Side-chain substitutions in a minibinder against EPAC-1

The target was a sequence from Rap guanine nucleotide exchange factor 1 (epac-1) of Caenorhabditis elegans. Its binding site was a mostly helical surface, with leucines lying among acidic and other polar side chains and loops along its borders.

Target sequence: CGYSVMAGKAEKILEYVLETRIDALGDDISELDVFVEDFILTHDAFMPDNTVCNFLKSYYFRTPYRATRDSITDSCTEEVRCKRRVVQFVYVWCSLLRVNFFLNPVTNSFVEELFCHVIDDRKRLGGMEDILTRIGSIR

The starting design was a helical minibinder of 118 residues: DPEERIKLWEEALRLDPEDPNALWYLARAYLHKGQHDRALDVLEKALSIDPDDPHVWWFMGHVYRRMGRLEKAAEHFERAVELAPDDELYLVFLARVYEELGRKEEAEKLYRRARELK

Structure prediction before any mutation:
Amino acid sequence: CGYSVMAGKAEKILEYVLETRIDALGDDISELDVFVEDFILTHDAFMPDNTVCNFLKSYYFRTPYRATRDSITDSCTEEVRCKRRVVQFVYVWCSLLRVNFFLNPVTNSFVEELFCHVIDDRKRLGGMEDILTRIGSIR
Amino acid sequence: DPEERIKLWEEALRLDPEDPNALWYLARAYLHKGQHDRALDVLEKALSIDPDDPHVWWFMGHVYRRMGRLEKAAEHFERAVELAPDDELYLVFLARVYEELGRKEEAEKLYRRARELK
């Protein structure tokens, strides 16, 4: 079964979700697929809420290295993309769990923490307005 | 560990048989294990406590869809939509199951309603 080594595997699954499935979703929840739905509805069994939040926080602050010698603009765009992926995932997460998401103090406090990080990042990064709108709507 | 999570929530239900968090998390754990009938039993208990909770109807619809019981899924999603007619999530899930059933015109109508709510 292999469930005992799930922590590393679960993080790779979540990373996959962020980089492929969440990017494809855009603003339209009708494009949400079964893979993301199943992950969110069942993850507590193998990846507790606090582990998910810790990974999302780590991912939010990534500054991906450049694939080309090209500009600081490409690096900033990728940094903002990581932040957008996290906020979009949390939006889907709370949309599927509804009141149970907010009654859980771990996930509820993570939203407040994330909101503060988005506000701070808006001061130094362009392209954060859609992200701020989305995280504000979760609150 | 799924087995330990189930034991945790089962113990919580012994202490408070109507604990909505315990019912919800237990249903999620059973869904993870593919124990769909047990997930439905727990969700039916949740409905006995609050029969007008649209999100429990929605989750039961999701379990039926995982089982391949598309008509049952539609019935439960329809109930969620009746209870919360302006909820984008419930409209989208009902529309998707209508598509799977070949009811494309009904699905398109629901997708339009969902977009109009944004």

The target presented E37, D38, L41, T42 and D44 along one helical stretch, L96 and L97 on another, and S30 and R98 in loops. The binder faced them chiefly with helices 2, 4 and 6. All structures and effects described here were predicted, and none was measured. Each variant was built on the best design so far and compared with it.

Bearing the W24H/R28V substitutions, the binder was predicted to bind less strongly than the starting design. On helix 2, W24 had rested against target L97 and N100, while R28 had touched target L41 and L97 and hydrogen-bonded to the backbone of I40 and L41. The variant could not be placed reliably on the target. Histidine offers less surface than tryptophan, and a valine side chain cannot form hydrogen bonds, so either change may have been costly. Neither was kept.

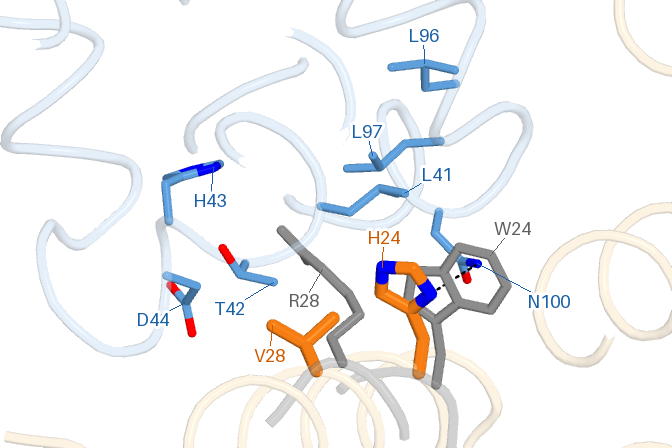
W24H/R28V is shown near target L41, D44, L97 and N100, with old side chains in gray, new ones in orange and target residues in blue. These views use one predicted model apiece and draw its polar contacts as dashes; only those that persist from model to model count as bonds in the text.

The variant carrying H32G/H55Y outperformed the starting design in modelled binding. Glycine at binder position 32 gave up most of the histidine's contact with target T42, A45 and F46. On helix 4, Y55 preserved a hydrogen bond to the backbone of target L96 and extended its packing from R98 alone to L96, L97 and R98. The larger ring plausibly covered this patch better, although the two effects were not separated. Both substitutions were carried forward.

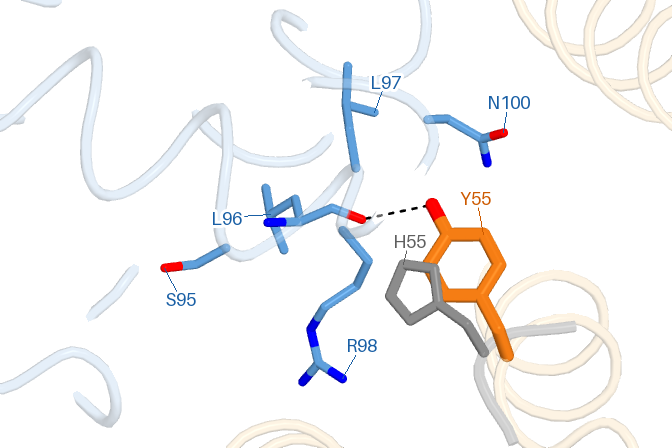
H55Y is shown beside target L96, L97 and R98.

For this binder, H62L was computed to be roughly neutral, and it was not adopted. H62, on helix 4, had hydrogen-bonded to target D38 and lain against L41. Leucine retained only the contact with L41, which suggested that a nonpolar side chain of adequate size could make up for the missing hydrogen bond.

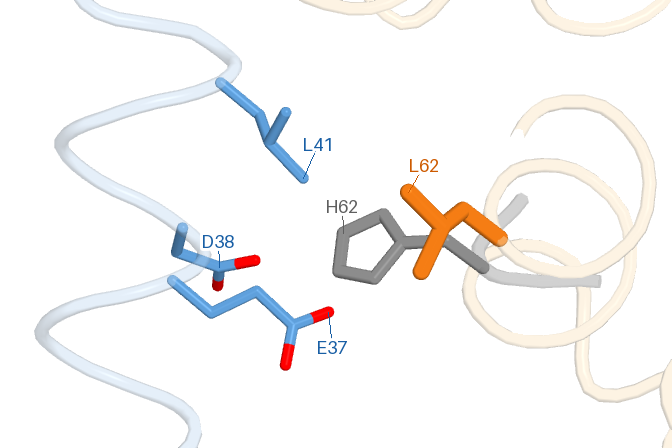
H62L is shown with target E37, D38 and L41.

The Y25L variant was expected to associate with the target about as readily as the best design so far. Y25, on helix 2, had only grazed target N104 in that design, and leucine found no consistent partner. There was apparently little to lose at this position, and tyrosine stayed.

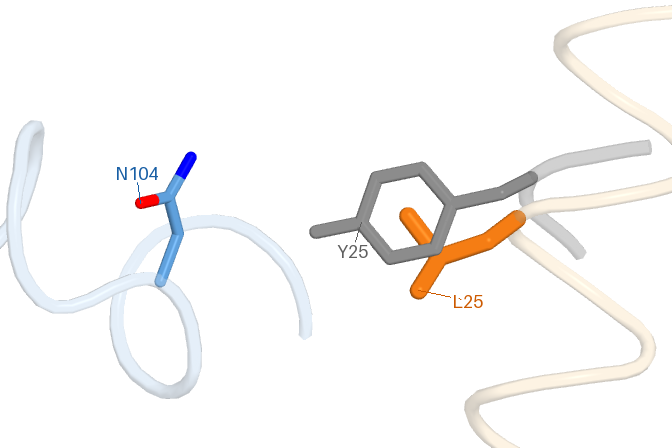
Y25L is shown near target N104.

With Y55H/D87M, the binder was predicted to bind far less strongly, and no dependable model of the complex emerged. The pair removed the tyrosine that had covered target L96, L97 and R98, along with the loop aspartate that had formed a salt bridge to R98. Methionine has no charge to offer an arginine. Disturbing two partners of target R98 at once may explain the large loss, but the share of each was unknown. Y55 and D87 were retained.

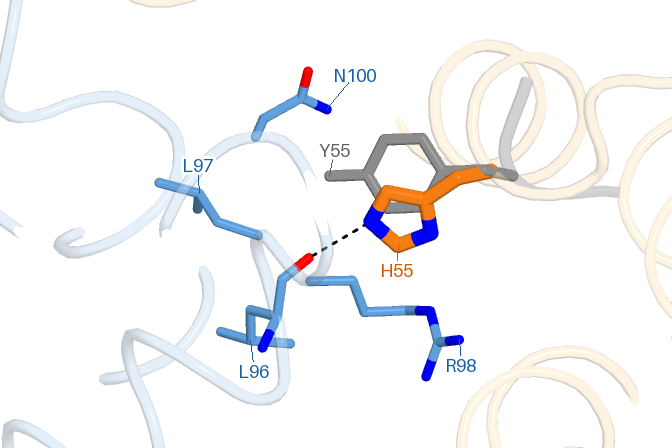
Y55H is shown with target L96, L97, R98 and N100.

The binder carrying H62S fell short of the best design so far in predicted binding and was set aside. Serine maintained neither the hydrogen bond to target D38 nor the packing against L41. Since leucine had lost that hydrogen bond without penalty, the likelier problem was that serine was too short to cover L41.

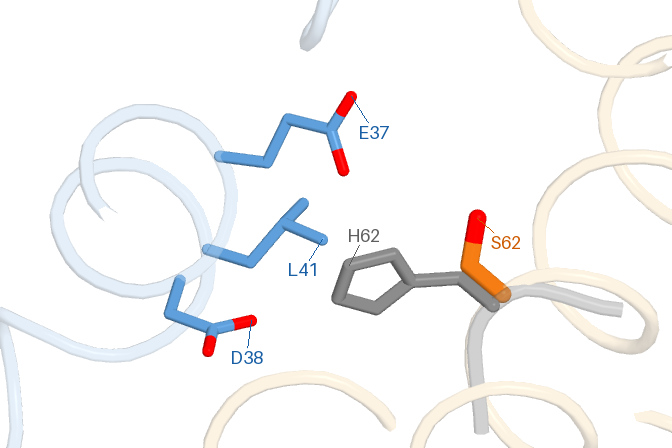
H62S is shown with target E37, D38 and L41.

At the same position, H62Y greatly helped modelled binding and was carried forward. Like histidine, tyrosine hydrogen-bonded to target D38 and lay against L41, so the identity of its partners did not explain the gain. Its longer ring system may have covered the leucine while placing a hydroxyl more favorably for the carboxylate. Elsewhere, binder Y25 and E88 gained hydrogen bonds to the backbone of target N100 and S30, respectively, which may also have contributed.

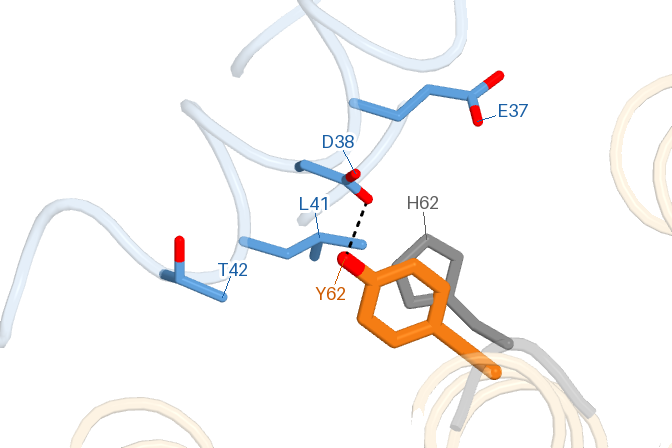
H62Y is shown among target E37, D38, L41 and T42.

The V92L variant was computed to associate about as readily as the best design so far. V92, on helix 6, had touched S30 in a target loop, and leucine did the same. Extra hydrocarbon seemed to offer little to this small polar residue, and the substitution was dropped.

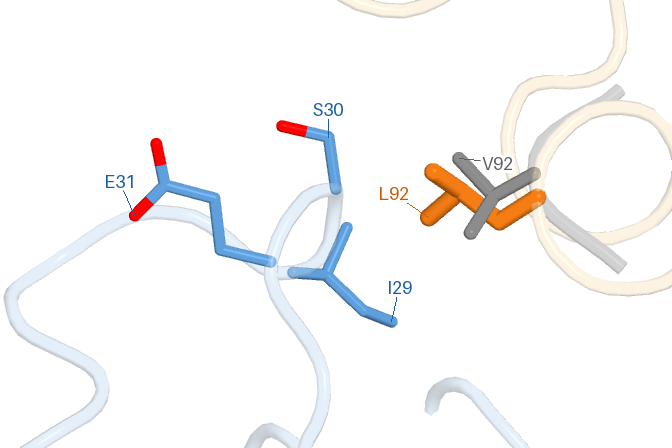
V92L is shown beside target I29, S30 and E31.

Bearing Y90W, the binder was expected to hold the target less strongly. Y90, on helix 6, had made only glancing contact with target R98, whereas tryptophan packed against it. Meanwhile, on helix 1, P2 lost contact with target A45, and R5 lost its salt bridge to target D44. That bridge had also disappeared with V92L at no evident cost, so the contacts gave no clear explanation. A new contact did not ensure a better design, and Y90 remained.

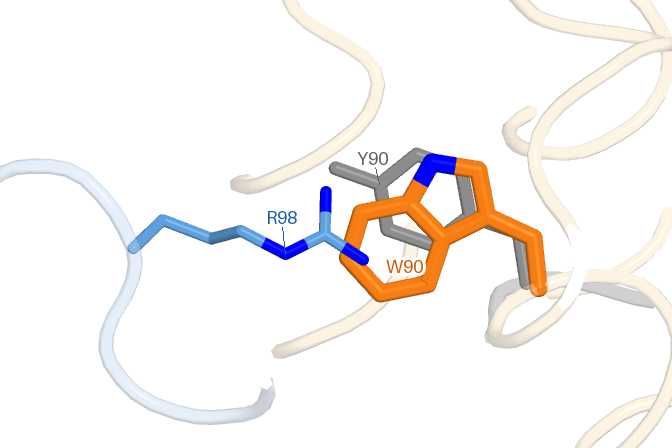
Y90W is shown next to target R98.

The variant carrying V92M roughly matched the best design so far in predicted binding and was not kept. Methionine rested against target S30 as valine and leucine had. Greater length and flexibility alone appeared to bring no advantage.

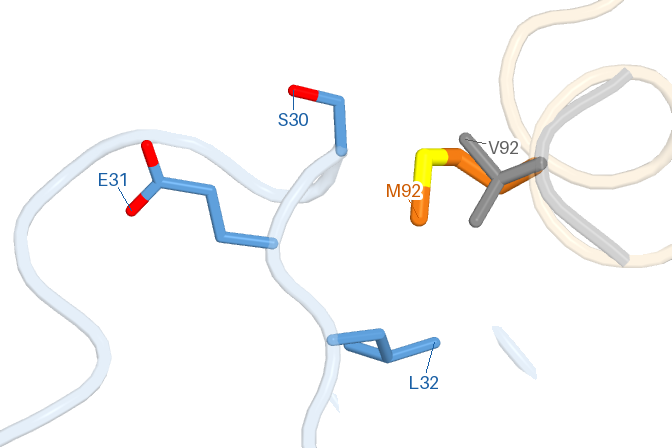
V92M is shown beside target S30, E31 and L32.

For this binder, V92K improved computed binding and was carried forward. Lysine kept the packing against target S30 and added hydrogen bonds to both its side chain and its backbone. Valine, leucine and methionine could supply only the packing, so the amino group was the probable source of the gain. Other contacts shifted too, with binder N21 gaining a hydrogen bond to target N100 and binder R96 losing one to the backbone of target L32.

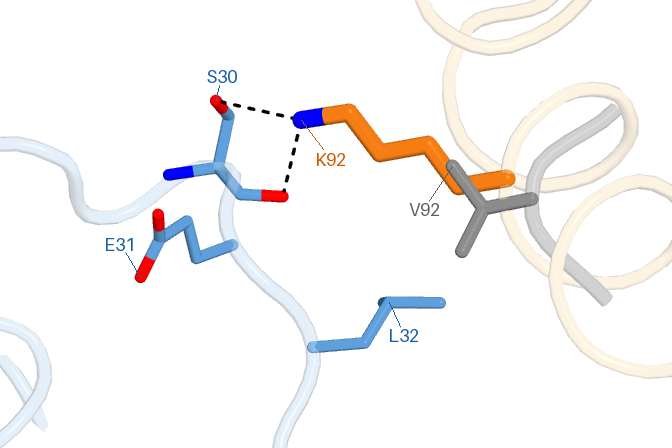
V92K is shown beside target S30, E31 and L32.

The G32I variant was predicted to associate far less readily than the best design so far. Isoleucine packed against target T42 and A45, which glycine had scarcely reached. However, binder L31 lost its contact with T42, binder P2 lost its contact with A45, and the hydrogen bond from binder N21 to target N100 disappeared. The branched side chain may have crowded this end of helix 2 and displaced its neighbors from the target. Glycine was retained.

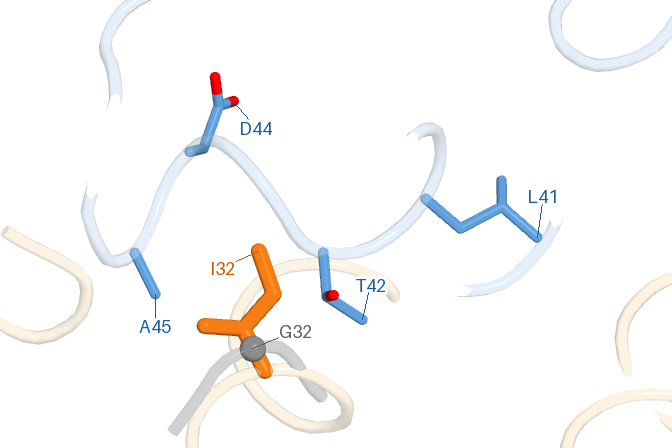
G32I is shown with target L41, T42, D44 and A45.

With R66K, the binder's modelled binding strength was essentially unchanged. On helix 4, lysine reproduced both the packing and the salt bridge that arginine had made with target D38. The positive charge seemed to matter more than the group that carried it, and R66 was left in place.

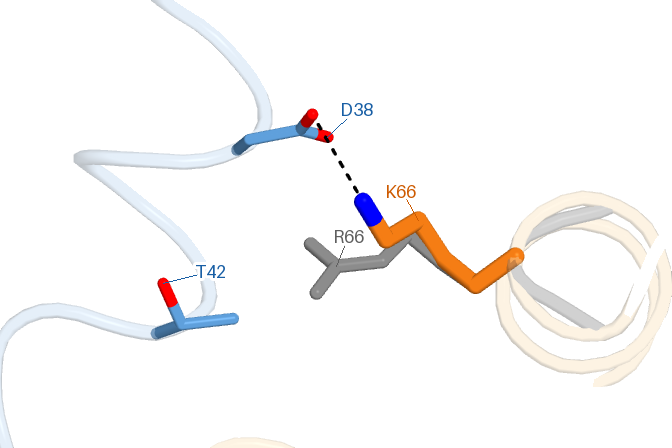
R66K is shown near target D38 and T42.

The binder carrying R28F/K92F fell far below the best design so far in predicted binding and was discarded. R28 had formed a salt bridge with target D44 and hydrogen bonds to H43 and the backbone of I40 and L41, while binder K92 had hydrogen-bonded to target S30. No trustworthy bound arrangement was found for the variant. A phenylalanine side chain can make none of these bonds, a reasonable explanation for the loss, though it could not be assigned to either position alone.

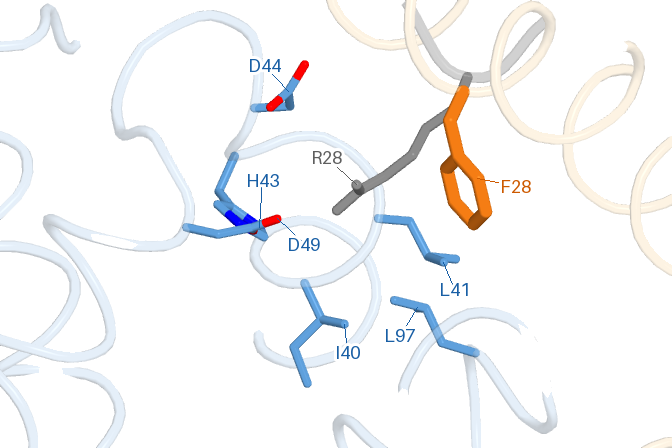
R28F is shown among target I40, L41, H43, D44 and L97.

The best design overall was H32G/H55Y/H62Y/V92K, which ranked far above the starting design in predicted binding and had a confidently modelled interface.

Final sequence: DPEERIKLWEEALRLDPEDPNALWYLARAYLGKGQHDRALDVLEKALSIDPDDPYVWWFMGYVYRRMGRLEKAAEHFERAVELAPDDELYLKFLARVYEELGRKEEAEKLYRRARELK

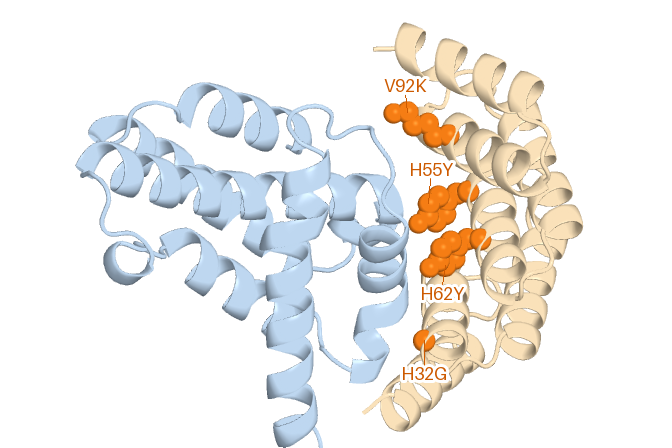
The whole final complex is shown with the target in pale blue, the binder in pale orange and the side chains that differ from the start as orange spheres.

Taken together, the predictions favored a binder that covered target L41, L96 and L97 with aromatic side chains, supplied here by W24, Y55, W58, F59, Y62 and F93. The clearest preference was for tyrosine at binder position 62, where it met both L41 and D38 of the target. Tyrosine at position 55 was also favored, though it was tested only alongside other changes. Around this core, the preferred design paired binder R28 with the target backbone and D44, binder D87 with target R98, and binder R96 with target E37. Either arginine or lysine served at position 66 opposite target D38, and lysine at position 92 suited target S30 better than the nonpolar alternatives did.

The predictions disfavored a side chain as short as serine at binder position 62, isoleucine in place of glycine at 32, and tryptophan at 90. They also went against each paired substitution that removed R28 or D87, making those charged residues prudent to preserve.